The target was a DUF2190 family protein from Bradyrhizobium.

Target sequence: MPLPVDRPFYDVPAYAASASIGASPVAAVAVAPVAGYIQRVVAAPGGTTTGTITVAVGVNGGADIAAGALQLAPGAGSRNGAVTEIPLVGNSSVYVSEGDLITFTPSGGGGANIPGAFLAVIRAI

Starting minibinder sequence: MSEEEMDELNGRIFREGGAASLERVMRDAERRGEHANPDPGYTAEDIADDAIDIFMADWRERFRRFQ

Predicted structure:
Amino acid sequence: MPLPVDRPFYDVPAYAASASIGASPVAAVAVAPVAGYIQRVVAAPGGTTTGTITVAVGVNGGADIAAGALQLAPGAGSRNGAVTEIPLVGNSSVYVSEGDLITFTPSGGGGANIPGAFLAVIRAI
Amino acid sequence: MSEEEMDELNGRIFREGGAASLERVMRDAERRGEHANPDPGYTAEDIADDAIDIFMADWRERFRRFQ
Repeated sequence: MPLPVDRPFYDVPAYAASASIGASPVAAVAVAPVAGYIQRVVAAPGGTTTGTITVAVGVNGGADIAAGALQLAPGAGSRNGAVTEIPLVGNSSVYVSEGDLITFTPSGGGGANIPGAFLAVIRAI
Repeated sequence: MSEEEMDELNGRIFREGGAASLERVMRDAERRGEHANPDPGYTAEDIADDAIDIFMADWRERFRRFQ
């Protein structure tokens, strides 16, 4: 029997990328490396937009995860990444199996198209 | 998993996946004439590193609270 690990959680990032998250956004897709639930999402832009970029998150083409959207503020360039925690209570859409597709869909950014990086942080079960 | 093991795993994911993946999608877009417009001097590696840095800072803060 393994000894208890004195850590609260085992978190694994799933990385996705898009060349374009501004005016003509292109969705990014990550593959879940483990079974678990998407506990939080991270996004980092590679440049400046004129509007707030809202990034919706979904699994296997399903409906957007409730309260899972993340926002990237306009103006301040590439160092304005963000992280948001996704509430688990009442939210079965956050569960993933190994190999599930996690889609990040940016919108609302306007302006120039800039690249962006995304992480889905999966808390392993 | 220790903090050191998590740092090593995430560093590997960054080096082997994140920056390379972003660089690939940017190259494909350029090939199609769909220019990706990063800020001047800001590379795919910088963007990927920003995402990992945000994750790691948040993870370290949560880990510290349980010590």

Nothing was measured in the laboratory; all structures and effects on binding were computational predictions.

## Round 1: I54F/R62F

The double mutant I54F/R62F was predicted to bind far worse than the starting design, which remained the current lead. In the binder's second helix, Ile54 had rested against target Val42, Gly81 and Val83, while Arg62 had formed a salt bridge with target Glu85. The variant could not be placed reliably, and the effects of added bulk and lost charge could not be separated.

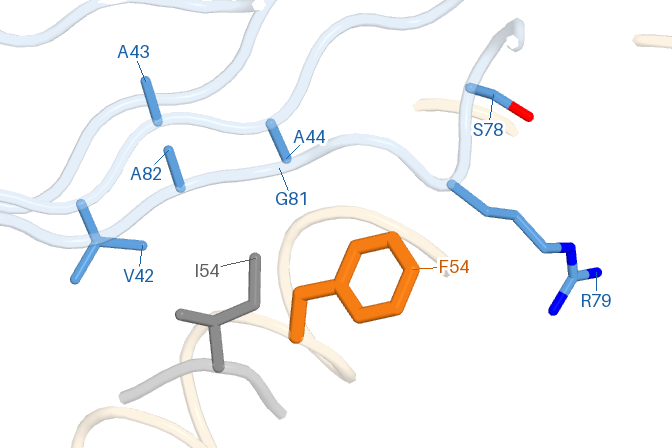
I54F overlaid on the earlier pose near target Val42, Gly81 and Ala82, with the old side chain gray, the new one orange and target residues blue. Throughout, dashed lines are the polar contacts of just the one model drawn; the text goes by what most predictions agree on, which may be fewer bonds.

## Round 2: F55L

With F55L, the design was predicted to bind worse and was set aside. Phe55, on the binder's second helix, had covered target Pro13, Leu119 and Val121. No dependable pose emerged, but the smaller leucine may have spanned this hydrophobic patch less fully.

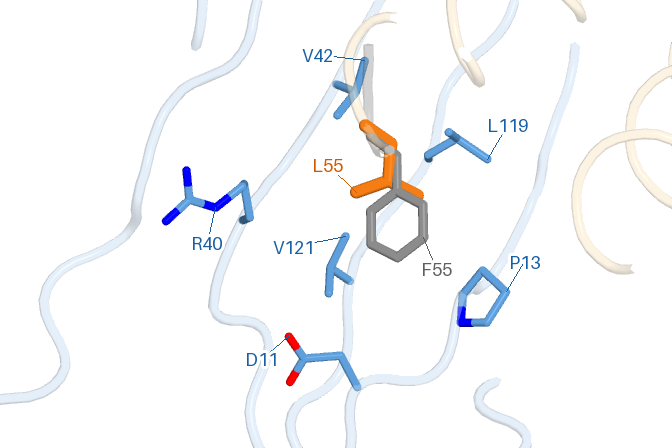
F55L beside target Pro13, Leu119 and Val121.

## Round 3: F55V

F55V was predicted to bind far worse than the current lead. Its placement was also uncertain. Valine is shorter than leucine and less suited to a helix, so the steeper decline suggested that hydrophobicity alone could not replace the ring.

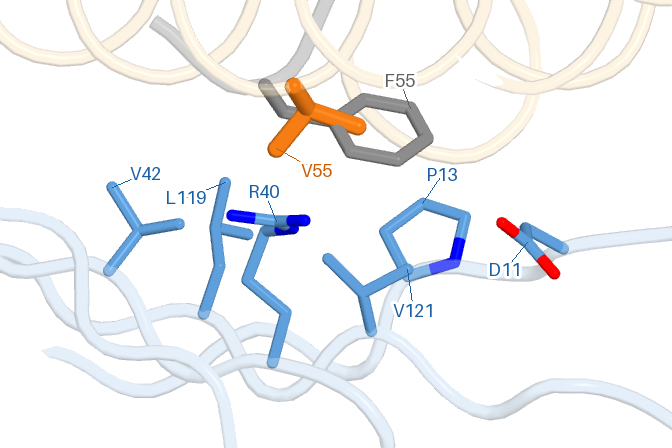
F55V facing target Pro13, Leu119 and Val121.

## Round 4: N10F/L22N

The N10F/L22N variant was predicted to bind far worse and was dropped. In the binder's first helix, Asn10 had touched target Pro13, and Leu22 had met target Ala17. Making the latter contact polar was plausibly costly, although neither mutation was isolated and no reliable complex was obtained.

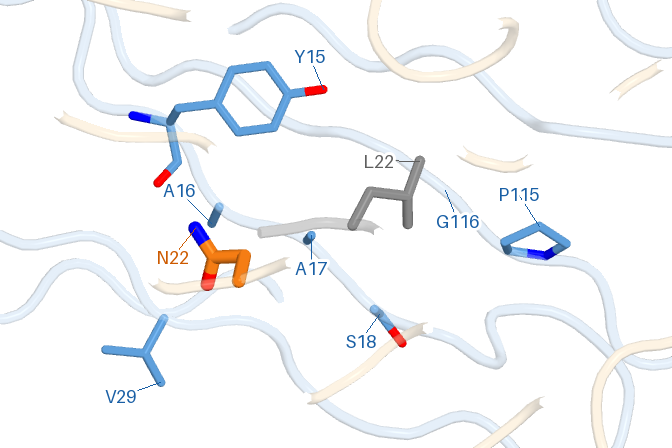
L22N superimposed on the earlier pose near target Ala17 and Pro115.

## Round 5: G18L

G18L was predicted to bind far better and became the current lead. Gly18, in the binder's first helix, had only grazed target Tyr15, whereas leucine lay against both Tyr15 and Ala117. The backbone of neighboring binder Gly17 also gained a hydrogen bond to target Tyr15. Leucine probably filled a vacant hydrophobic space, and replacing a flexible glycine may have steadied the helix.

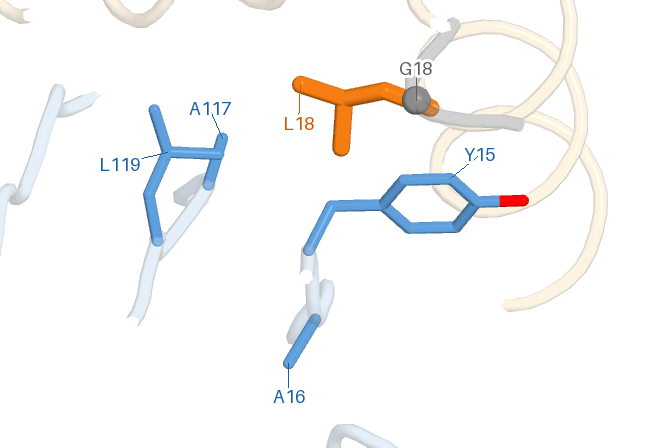
G18L with target Tyr15 and Ala117.

## Round 6: I54V

Carrying I54V, the design was predicted to bind far worse, so isoleucine stayed. Valine still reached target Gly81 and Val83 but lost Val42, and the binder's first helix gave up contacts with target Tyr15 and Leu119. So large a penalty for removing one carbon suggested that a close fit here helped seat both helices.

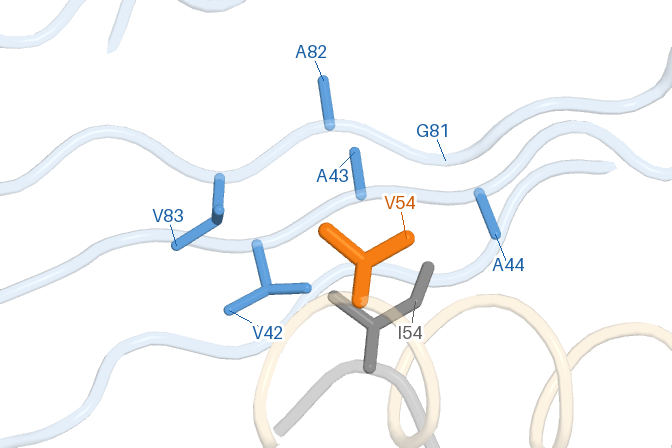
I54V near target Val42, Gly81 and Val83.

## Round 7: D7V/F14A

The D7V/F14A variant was predicted to bind better, and both first-helix mutations were carried forward. Binder Asp7 had lacked a steady partner, while valine brushed target Tyr10 and Asp11. Binder Ala14 kept the phenylalanine's contacts with target Pro13 and Tyr15 but not Leu119.

Elsewhere, binder Asn10 gained a hydrogen bond to the backbone of target Asp11 and a contact with Val12, although binder Gly17 and Ser21 lost their hold on target Tyr15. Reduced bulk may have let the helix resettle, or removing a negative charge near target Asp11 may have helped.

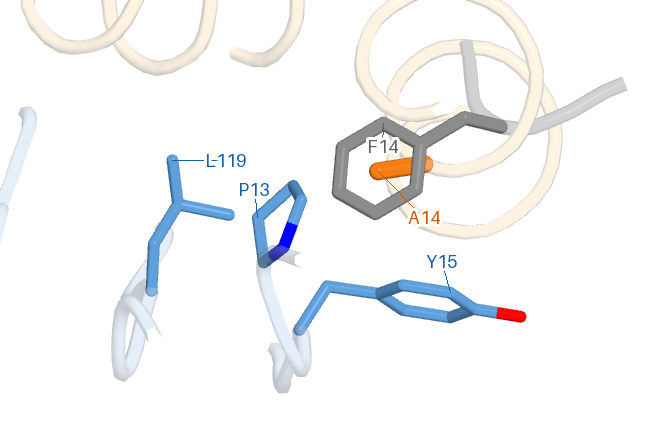
F14A alongside target Pro13, Tyr15 and Leu119.

## Round 8: A14W/I47M

A14W/I47M was predicted to bind far worse and was not retained. Tryptophan met the same target residues as alanine, Pro13 and Tyr15, and methionine in the second helix preserved the contacts with target Gly46 and Pro115. However, binder Asn10 lost the interactions it had just acquired. The large indole may have displaced the first helix, though methionine could also have contributed.

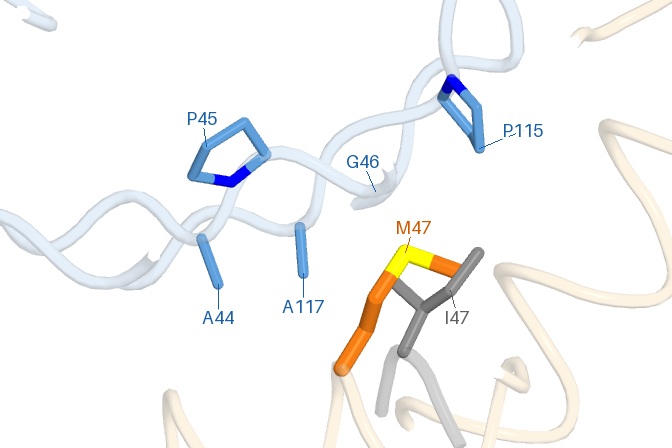
I47M next to target Gly46 and Pro115.

## Round 9: H35P/F66R

With H35P/F66R, the design was predicted to bind better and took over as the current lead. In the binder's loop, Pro35 only skimmed target Asn113, as histidine had, while adjacent Ala36 gained a contact with target Pro115. Near the binder's C-terminus, Phe66 had made no consistent contact, and arginine lay close to the like-charged target Arg123. These contacts did not readily explain the gain, although proline may have stiffened the loop.

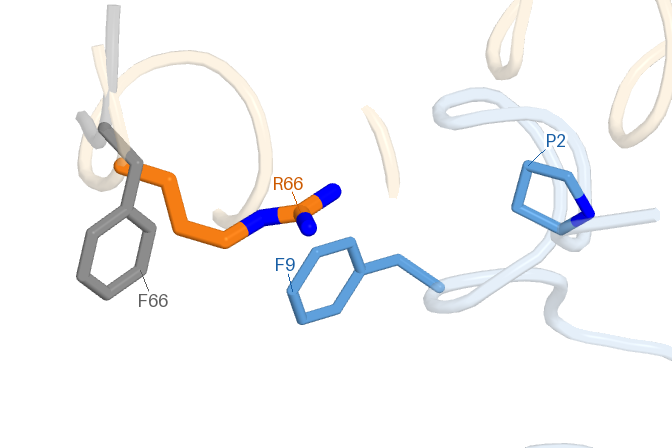
F66R with target Pro2 and Phe9.

## Round 10: N10L/N37D

N10L/N37D was predicted to bind about as well as the current lead, which was kept. Binder Leu10 still touched target Val12 but could not maintain the hydrogen bond to the Asp11 backbone. In the loop, binder Asp37 retained the contact with target Ala112 and the main-chain hydrogen bond to Asn113, which requires no particular side chain.

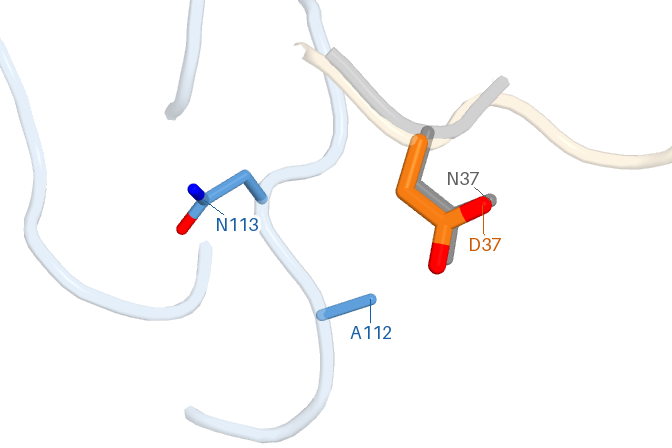
N37D beside target Ala112 and Asn113.

## Round 11: G17L/P38M

Predicted binding was essentially unchanged by G17L/P38M, and neither mutation was adopted. Binder Leu17 leaned on target Tyr15, which glycine had scarcely reached, but binder Ala14 lost its contact with that residue, perhaps offsetting the gain. In the binder's loop, Met38 met target Pro115 as proline had.

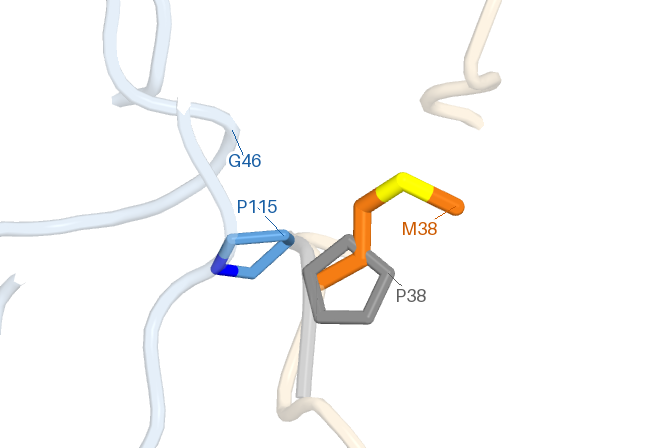
P38M near target Gly46 and Pro115.

## Round 12: L22F/F55N

The L22F/F55N variant was predicted to bind worse and was discarded. Binder Phe22 extended beyond target Ala17 to Pro115, Gly116 and Ala117. Binder Asn55 hydrogen-bonded to target Arg40 and kept Leu119, but surrendered Asp11, Pro13 and Val121, while binder Arg62 lost a salt bridge to target Asp11. Given rounds 2 and 3, removal of the ring at position 55 was the likelier cause.

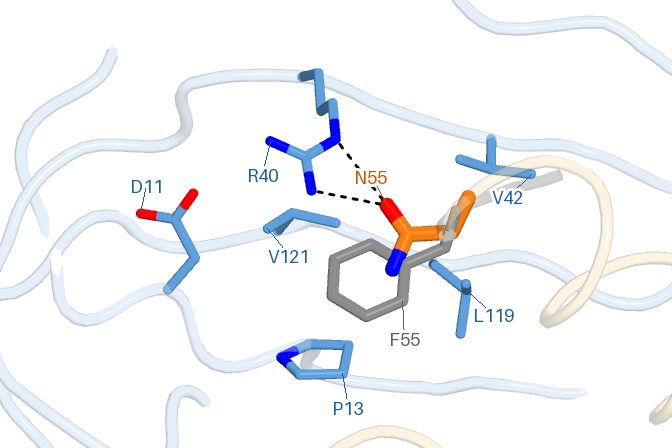
F55N among target Pro13, Arg40, Leu119 and Val121.

## Round 13: A36V/R62E

A36V/R62E was predicted to bind much like the current lead and did not replace it. Binder Val36 preserved the loop's contact with target Pro115. Binder Arg62 had paired with target Asp11 while lying near Arg40; glutamate instead paired with target Arg40 and Arg123 while lying near Asp11 and Glu85. This mixed patch seemingly offered either charge both attraction and repulsion.

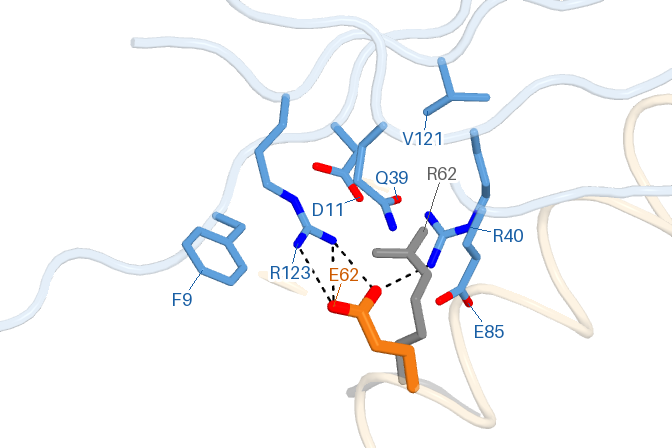
R62E amid target Asp11, Arg40, Glu85 and Arg123.

## Round 14: E34H

E34H made little difference to predicted binding and was left out. Both glutamate and histidine made only glancing contact with target Asn113, consistent with a peripheral role for this loop position.

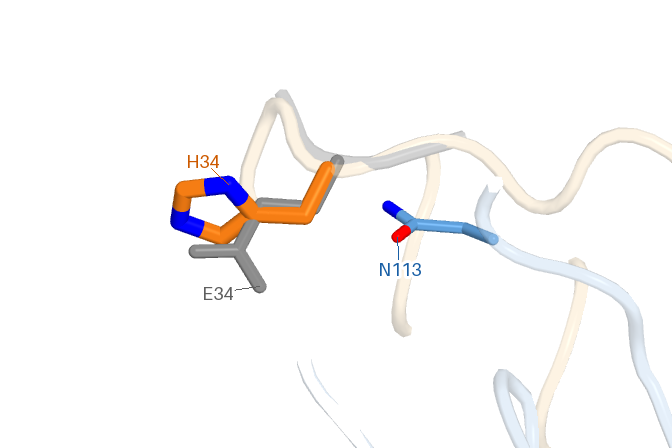
E34H next to target Asn113.

## Round 15: N37E

The N37E variant was predicted to bind about equally well, leaving the current lead in place. Glutamate kept the contact with target Ala112 and the main-chain pairing with Asn113, and added another hydrogen bond to that residue's backbone. The cost of ordering a longer side chain may have cancelled any benefit.

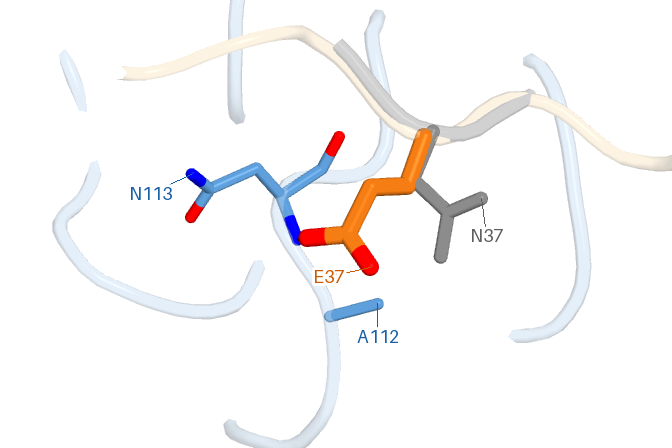
N37E with target Ala112 and Asn113.

## Round 16: V7I/N37D

With V7I/N37D, predicted binding stayed about level, and the pair was not kept. Binder Ile7 made fuller contact with target Asp11 than valine had, but binder Phe55 and Arg62 lost their interactions with it, possibly an even exchange. Binder Asp37 again preserved the loop's contacts with target Ala112 and Asn113.

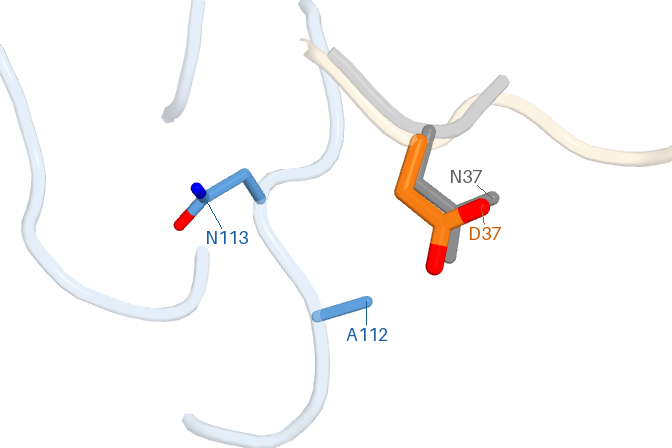
N37D facing target Ala112 and Asn113.

## Round 17: I47V

I47V was predicted to bind comparably to the current lead and was not adopted. Valine remained against target Gly46 but no longer reached Pro115. The same shortening had been severely penalized at binder position 54, suggesting a more forgiving fit here.

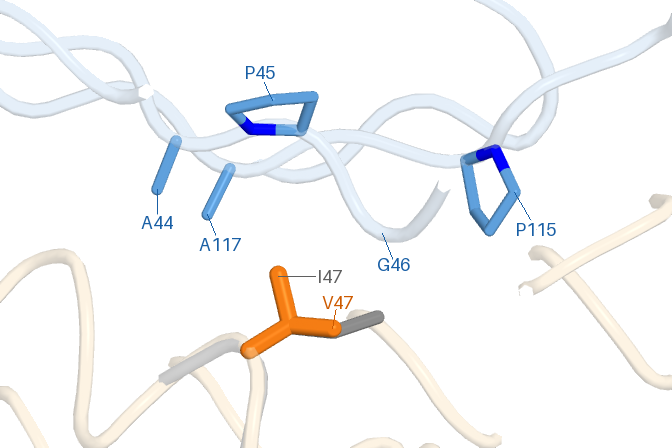
I47V beside target Gly46 and Pro115.

## What the predictions favored

The best design overall came from round 9. It carried D7V/F14A/G18L/H35P/F66R and was predicted to bind far better than the starting design, with a confidently modelled interface.

Final sequence: MSEEEMVELNGRIAREGLAASLERVMRDAERRGEPANPDPGYTAEDIADDAIDIFMADWRERFRRRQ

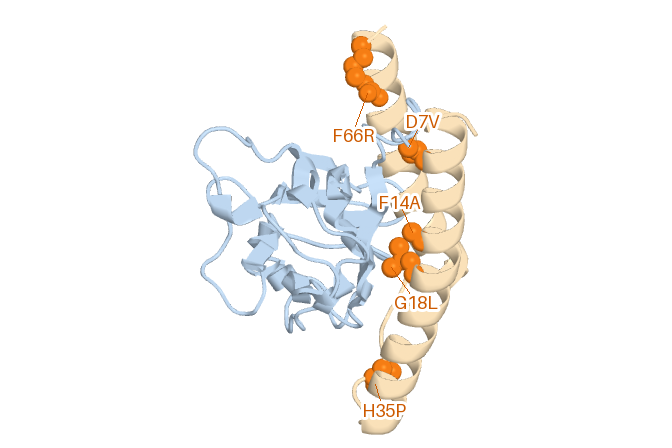
The final complex, with the target pale blue, the binder pale orange and side chains that differ from the start as orange spheres.

The predictions favored closely fitted hydrophobic side chains against the target's strands. Single mutations supported three binder positions: leucine at 18 against target Tyr15 and Ala117, isoleucine at 54 against target Val42, Gly81 and Val83, and phenylalanine at 55 across target Pro13, Leu119 and Val121. Binder Val7 with a small Ala14, and Pro35 with Arg66, were also favored, but only as pairs.

The binder's loop formed main-chain hydrogen bonds with target Asn113 and Gly46, and tolerated the side chains tried at positions 34, 36, 37 and 38. Position 47 accepted valine, and position 62 appeared to accept either charge.

The predictions argued most clearly against glycine at binder position 18, shortening Ile54 or removing the ring of Phe55. Less certainly, because the evidence came from double mutants, they disfavored bulky aromatics at binder positions 14 and 54 and a polar side chain at 22.